# Shaping a Minibinder for a Brugia timori GIT1 Domain

The target is the ARF GTPase-activating protein GIT1 C-terminal domain-containing protein of Brugia timori, possibly just one domain of it.

Target sequence: MVAILISRILTIIPEERRTPAVETCLQRMSDSTVILSAKCNAPTFSVNDTCAAAFAVANSAKQLLVNVHQF

Starting minibinder, 83 residues: SKEKKKYKKKLKQIKKVRDEIKRIKKLLDKLEERVKKAKKEGDDDSDDVKSAEKIVKKAKKEINELLDEVDKLIEKYSKKIRD

Predicted starting complex, target first:
């Protein structure tokens, strides 16, 4: 799932906007989404761990928007 | 024309990206439900649960903003296909 998410988002970003900063944001967003999914589906629910993953997803999405104001 | 077919292919890819972001939104909705349930069942006013509610709201706001930008991109390419 992680490789598919990164690949699909990269296809819609203009090549001139595919900077290392954008790729880093995508990698962090993808990694955080994997962790979020795992924590949400875990047999033992850890509020702190799961919300830390959600915070990372949110921050990565915000940074992506800042770095790619035109998709 | 070749250019309209290129735009249609790109539009299809953008819609797949929207679907992936919507999947993230559904995960956040599920997280919100679990936090609310933990708050009720725990009968606990711990700072952890209060912080979790705020974090989930902020995360949903940022994901919705990302979805809005993707929707703008969909409209942009849809217009290019019509024109």
């Amino acid at each position: 799932m992680v490789a598919i998410l990164i690949s699909r988002i990269l296809t819609i970003i203009p090549e001139e906007r595919r900077t290392p900063a954008v790729e880093t944001c995508l990698q962090r967003m993808s990694d955080s989404t994997v962790i979020l999914s795992a924590k949400c589906n875990a047999p033992t629910f850890s509020v702190n761990d799961t919300c830390a993953a959600a915070f990372a997803v949110a921050n990565s999405a915000k940074q992506l928007l800042v770095n790619v104001h035109q998709f | 024309s070749k250019e309209k077919k290129k735009y249609k292919k790109k539009l299809k890819q953008i819609k797949k990206v929207r679907d992936e972001i919507k999947r993230i939104k559904k995960l956040l909705d599920k997280l919100e439900e679990r936090v609310k349930k933990a708050k009720k069942e725990g009968d606990d006013d711990s700072d952890d649960v209060k912080s979790a509610e705020k974090i989930v709201k902020k995360a949903k706001k940022e994901i919705n903003e990302l979805l809005d930008e993707v929707d703008k991109l969909i409209e942009k390419y849809s217009k290019k296909i019509r024109d």

The site is mostly helical. The target offers nonpolar side chains such as I9, I12, M29, L36, A54 and L65, along with a loop bearing F45 and positive charges including R8 and K62.

Every structure and binding outcome here is a computed prediction, not a measurement. Each variant is built on and compared with the best design so far, called the parent sequence.

## 1. Q13S

Q: The starting design has no reliably modelled placement on the target, so the contacts of binder Q13, in helix 1, are unknown. If you try the shorter polar side chain of Q13S, what do you anticipate for binding?

A: Essentially no predicted change. The placement stays uncertain, and the starting design remains the parent sequence.

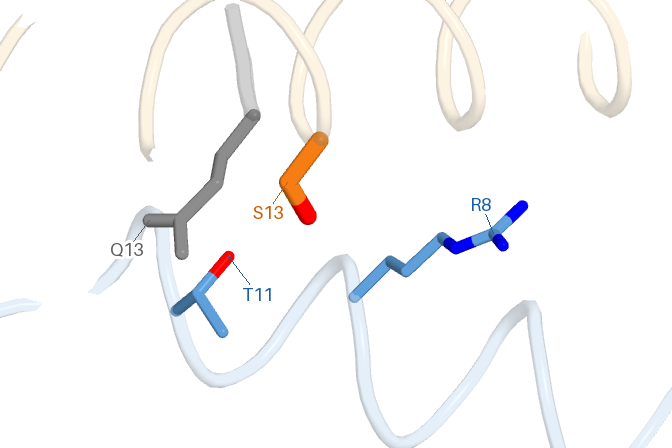
Q13S near target R8 and T11, with the old side chain gray, the new one orange and target residues blue. Here and below, any dashes link polar atoms that lie close in one sampled model; a bond that most other predictions lack is treated as absent in the text.

## 2. E20R + K30R

Q: These helix 1 swaps reverse the charge at binder position 20 and keep it positive at 30. Neither old residue has known contacts. Can you assess whether E20R + K30R damages binding?

A: It does; predicted binding suffers. There is still no dependable picture of the complex, and neither swap can be blamed alone. Both are dropped.

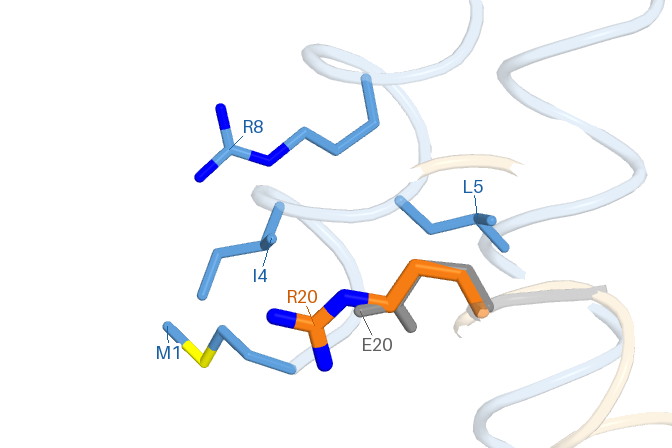
E20R beside target M1, I4, L5 and R8.

## 3. E20F

Q: Binder E20, its partners still unknown, now gives up its charge for an aromatic ring. Does E20F hurt binding?

A: No, predicted binding is essentially unchanged. Phenylalanine is not enough to settle the binder in one place, and the parent sequence stands.

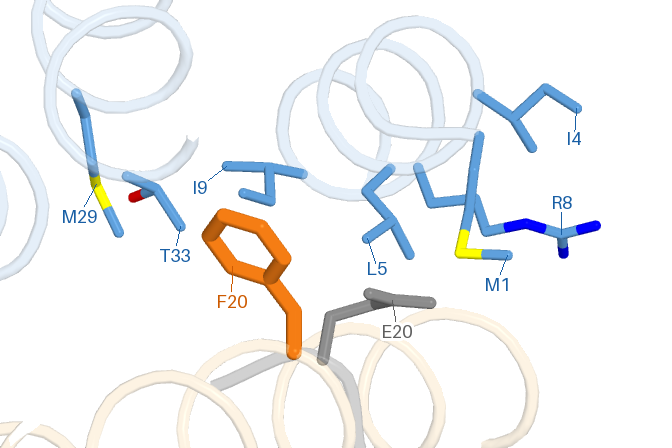
E20F among target residues including L5, I9, M29 and T33.

## 4. R23K + V70A

Q: One swap keeps a positive charge in binder helix 1, and the other trims a nonpolar side chain in helix 2. Neither old residue has established contacts. True or false: would R23K + V70A outperform the parent sequence?

A: False, it is predicted to underperform and is set aside. The complex remains unresolved, so contacts offer no explanation, and either swap could be responsible.

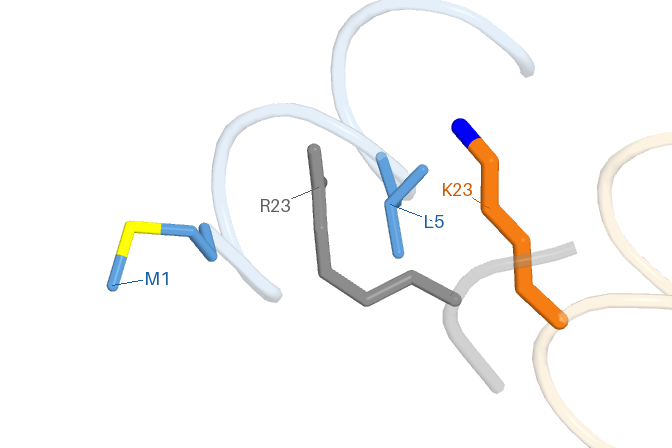
R23K with target M1 and L5.

## 5. E20W

Q: Binder E20, still without an assigned partner, becomes tryptophan, the largest aromatic residue. Would E20W disrupt binding?

A: No, it enhances predicted binding. The binder now takes a well-defined position, with W20 against target L5, I9 and M29. Since phenylalanine brings no gain, the broader indole ring probably covers this nonpolar patch in a way a smaller ring cannot. E20W enters the parent sequence.

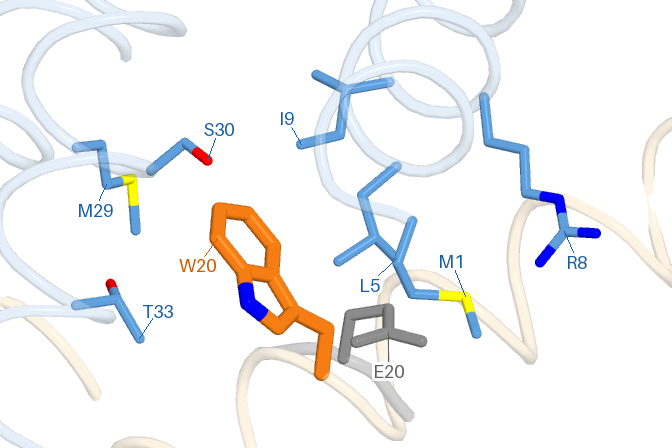
E20W amid target residues including L5, R8, I9 and M29.

## 6. L27I

Q: Binder L27, in helix 1, rests against target L36 and S37. Isoleucine has the same size but branches closer to the backbone. Does L27I strengthen the binder's hold?

A: No, predicted binding gets much weaker, and the binder's placement becomes uncertain. This spot seems to need leucine's shape, or its greater ease in a helix, beyond simple hydrophobicity. L27 stays.

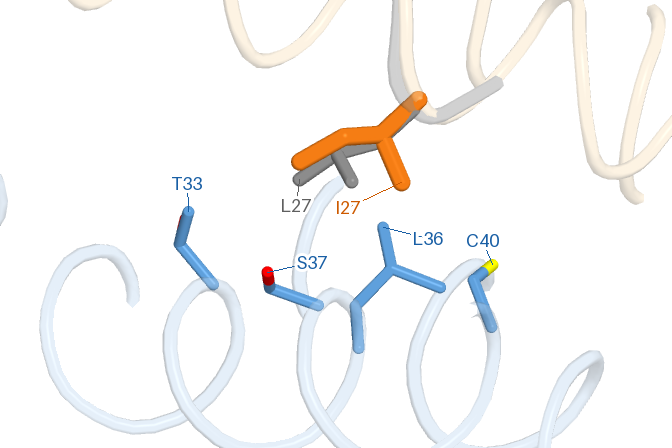
L27I facing target T33, L36, S37 and C40.

## 7. R34D

Q: Binder R34, in helix 1, hydrogen-bonds to the backbone of target C40 and A42 and lies against target F45. If you try R34D, what outcome do you expect?

A: A steep decline in predicted binding, with no trustworthy arrangement of the complex. Short, acidic aspartate cannot donate hydrogen bonds to backbone carbonyls, and it probably also falls short of the aromatic ring. R34 is retained.

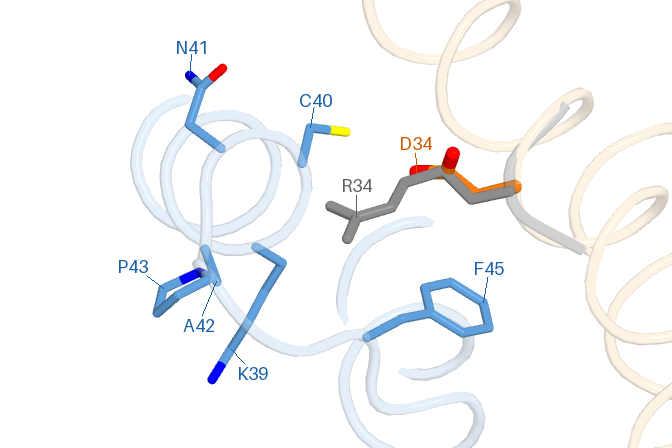
R34D alongside target C40, N41, A42 and F45.

## 8. L66I

Q: In helix 2, binder L66 touches target M29 and L65. How do you assess L66I: does it damage binding?

A: It does; computed binding suffers, and the new contacts cannot be assigned. Branching next to the backbone may spoil the fit or strain the helix, so the parent sequence keeps its leucine.

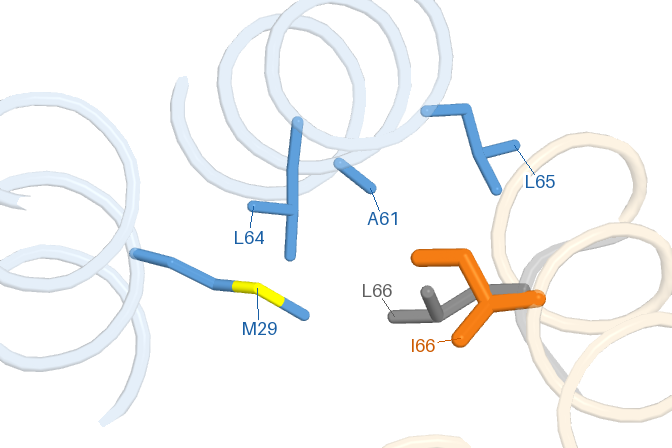
L66I near target M29, A61, L64 and L65.

## 9. I14Y

Q: Binder I14, in helix 1, makes a nonpolar contact with target I12. Tyrosine offers a larger surface tipped with a hydroxyl. Does I14Y hurt binding?

A: Yes, it hurts predicted binding and is discarded. The binder no longer has a clear placement, perhaps because a long, flat ring fits poorly where a compact aliphatic group sits.

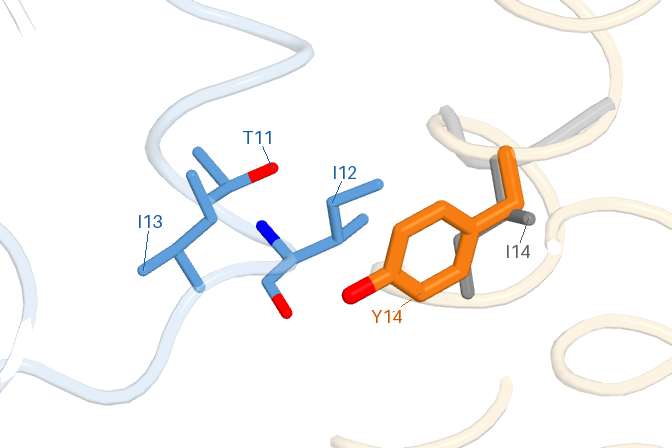
I14Y laid onto the parent sequence's pose, beside target T11, I12 and I13.

## 10. A52L

Q: Binder A52, in helix 2, only grazes target V47 and C51, and leucine would reach farther. True or false: would A52L outperform the parent sequence?

A: False, it is expected to underperform, and its position on the target is unclear. A light contact need not mean spare room, since leucine may crowd the target or the binder's other helix. A52 stays.

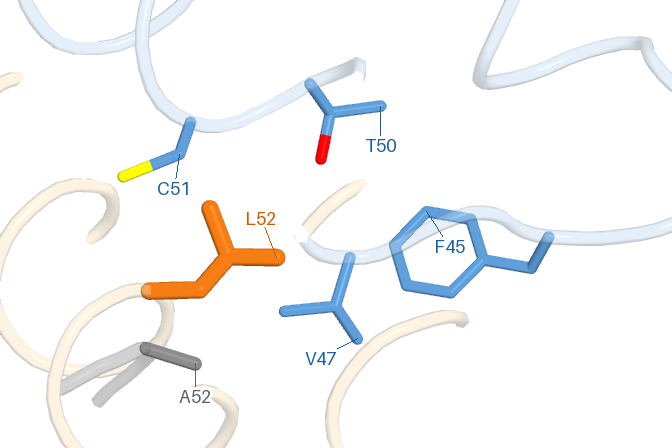
A52L with target F45, V47, T50 and C51.

## 11. E62D

Q: Binder E62, in helix 2, lies against target A58 and K62. Aspartate keeps the charge but is one carbon shorter. Would E62D disrupt binding?

A: Yes, modelled binding is disrupted, and no reliable contacts emerge. Charge alone appears insufficient, and glutamate's reach or stronger helix preference may matter. The swap is dropped.

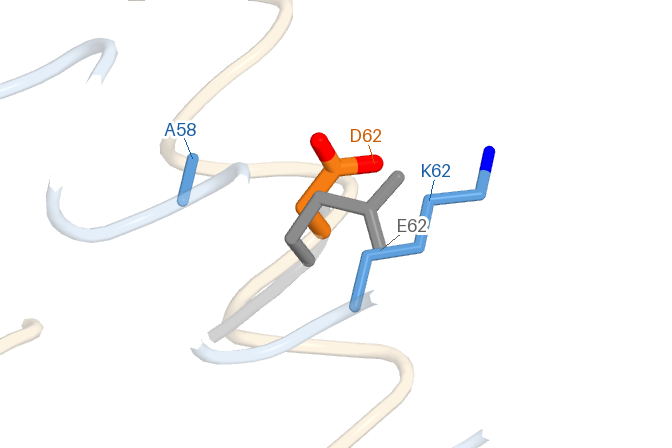
E62D opposite target A58 and K62.

## 12. K10Y

Q: Binder K10, in helix 1, just brushes target T11. Does K10Y, trading a flexible charged chain for a ring, strengthen the binder's hold?

A: No, predicted binding gets weaker and the docking becomes doubtful. Such a faint original contact does not explain the loss. K10 remains.

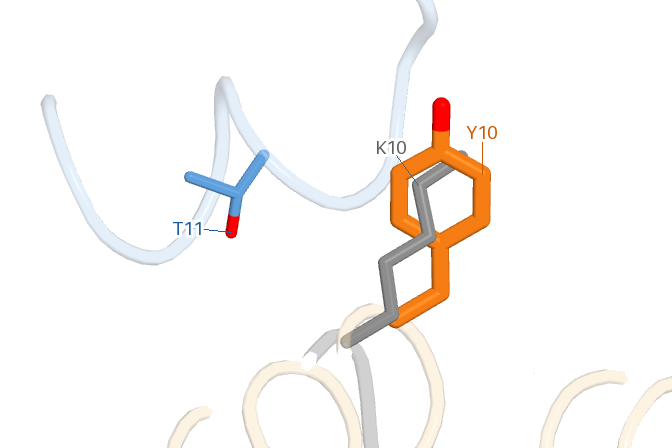
K10Y next to target T11.

## 13. K16D + A38V

Q: In helix 1, binder K16 lies against target R8, positive beside positive, while binder A38 scarcely reaches target V47. If you try K16D + A38V, what do you anticipate?

A: A large predicted improvement. D16 stays against target R8 and forms a salt bridge with it, while V38 nestles against target F45 and V47. Binder W20 meanwhile loses touch with target I9 and M29. Turning repulsion into attraction and adding nonpolar contact could both help, but this variant cannot separate them. Both swaps join the parent sequence.

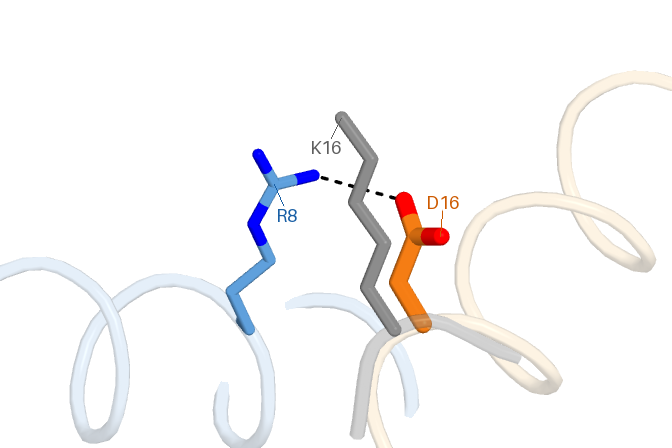
K16D beside target R8.

## 14. W20F

Q: Binder W20 now touches target M1, I4, L5 and R8. Can you judge whether shrinking the ring with W20F damages binding?

A: It does; predicted binding suffers badly. F20 meets target V2, L5 and I9. Binder L66 gains target A61, but binder A59 loses target A54, and binder L66 and E69 both lose target F71. The smaller ring apparently seats the binder differently, with effects reaching helix 2. Tryptophan again fares better than phenylalanine and stays.

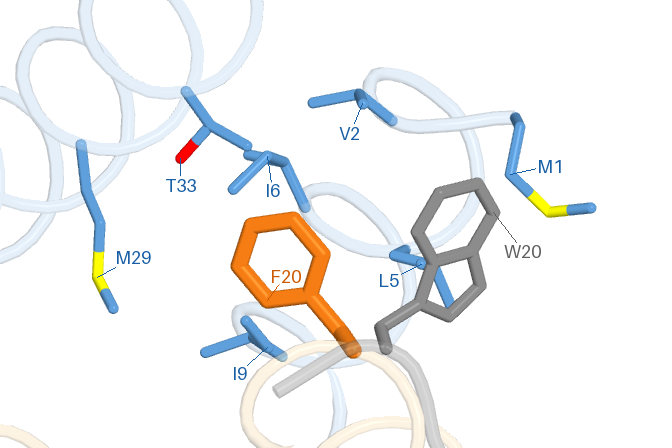
W20F among target residues including V2, L5, I9 and M29.

## 15. I14H

Q: Binder I14 still rests on target I12. Histidine brings a small, polar ring. Does I14H hurt binding?

A: Yes, it greatly hurts predicted binding, leaving no dependable placement. Taken with the tyrosine result, this suggests that position 14 prefers an aliphatic side chain to a ring with polar atoms. I14 is kept.

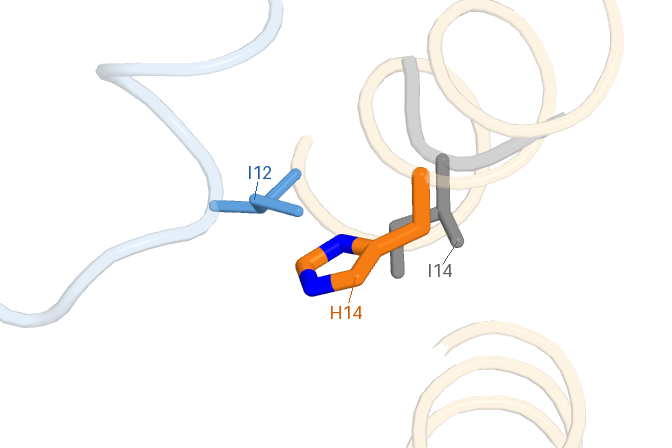
I14H next to target I12.

## 16. A59L

Q: Binder A59, in helix 2, meets target A54, alanine against alanine. True or false: would the bulkier A59L outperform the parent sequence?

A: False, it is predicted to fall far behind. L59 touches target A54 and F55, and the binder shifts. Binder Q13, W20 and I24 gain target I12, M29 and V57, respectively. However, binder K10 loses its hydrogen bond to the backbone of target T11, and binder I14 and W20 part from target I12 and I4, respectively. Leucine probably acts as a wedge, so new contacts come with a poorer overall fit. A59 stays.

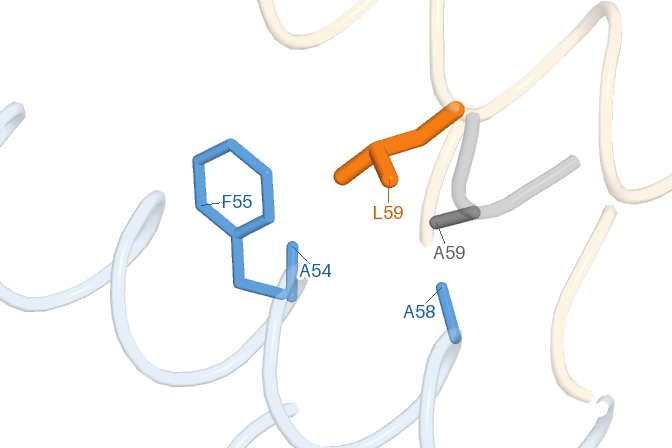
A59L facing target A54, F55 and A58.

## 17. R23D

Q: Binder R23 has only a glancing contact with target M1. Would reversing its charge with R23D disrupt binding?

A: Yes, computed binding is severely disrupted. D23 finds no stable partner on the target. Binder Q13 gains a hydrogen bond to target T11, and binder W20 trades target I4 for I9 and M29. In helix 2, binder L66 loses target M29, and binder L73 loses target I12. The local contact explains little, so the cost may be indirect, through the binder's shape or seating. R23 remains.

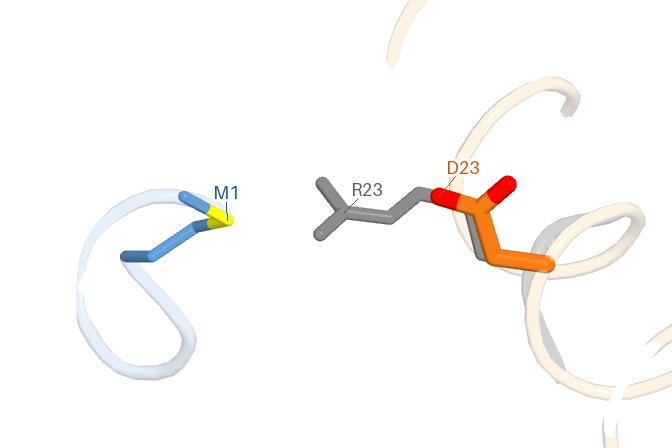
R23D near target M1.

## 18. D16L

Q: Binder D16 touches target R8 and forms a salt bridge with it. Leucine is similarly branched but uncharged. Does D16L strengthen the binder's hold?

A: No, predicted binding gets far weaker. L16 still touches target R8, but the salt bridge is gone. Binder Q13 gains target I12, while binder W20 loses target I4, and hydrogen bonds vanish from binder K10 to target T11 and from binder D48 to target N48. With V38 unchanged, this suggests that the negative charge matters in itself. D16 stays.

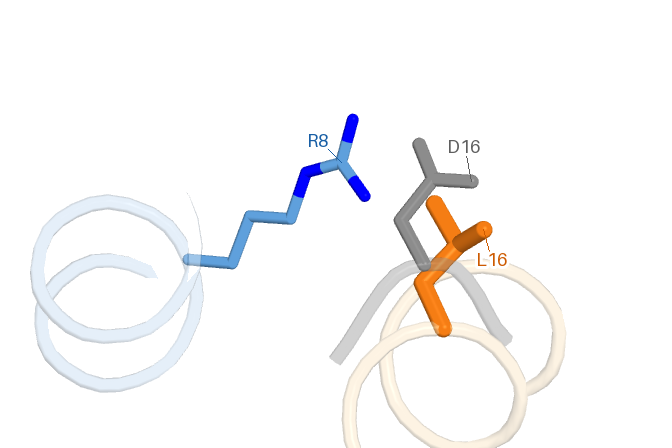
D16L alongside target R8.

## 19. Q13E

Q: Binder Q13 lightly skims target T11 and I12. Glutamate has nearly the same shape but a negative charge. If you try Q13E, what outcome do you anticipate?

A: An improvement in predicted binding, and the swap is kept. E13 settles against target R8 and T11. Binder W20 exchanges target L5 for I9 and M29, and binder E65 gains target L65, while binder I14 loses target I12 and binder V17 loses target I9. More negative charge near target R8 plausibly helps, although E13 forms no modelled salt bridge. That fits the lack of gain from neutral serine, albeit in a different parent sequence.

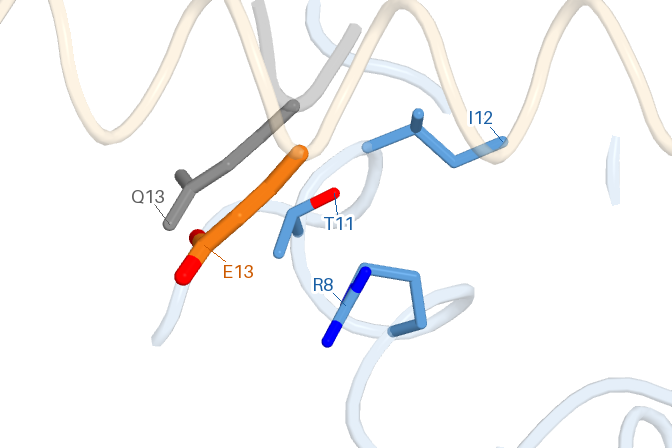
Q13E with target R8, T11 and I12.

## What this target wants

The best design overall carries Q13E + K16D + E20W + A38V. It is predicted to bind far better than the start, through a confidently modelled interface.

Final sequence: SKEKKKYKKKLKEIKDVRDWIKRIKKLLDKLEERVKKVKKEGDDDSDDVKSAEKIVKKAKKEINELLDEVDKLIEKYSKKIRD

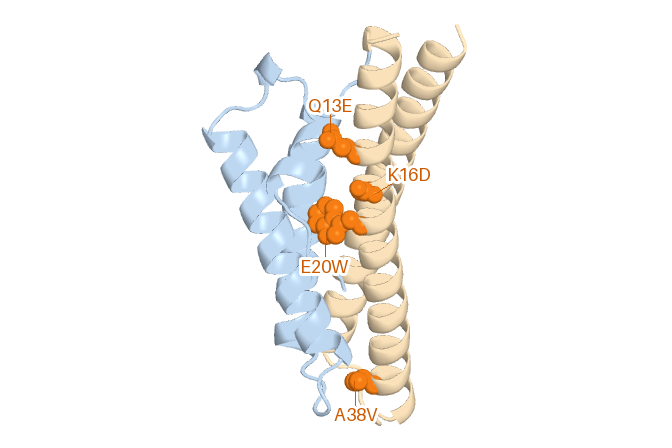
The final complex, with the target pale blue, the binder pale orange and side chains that differ from the start as orange spheres.

On binder helix 1, the predictions favor tryptophan at 20, covering target I4, I9 and M29, and acidic residues at 13 and 16 beside target R8. They favor leucine at 27 against target L36 and S37, and arginine at 34 reaching the backbone of target C40. Valine at 38 meets target F45 and V47, though its contribution is never tested alone.

On helix 2, they favor alanine at 52 and 59, glutamate at 62 against target A58 and K62, and leucine at 66 against target L64 and L65. Binder I55 adds nonpolar contact around target F55, as do binder V70 and L73 at target I12.

The predictions disfavor a smaller ring at binder position 20, loss of the acid at 16, aspartate at 23, 34 or 62, tyrosine at 10, polar rings at 14, and leucine's bulk at 52 or 59. Even isoleucine for leucine at 27 or 66 lowers predicted binding, so this target appears to want matching shape as well as matching chemistry.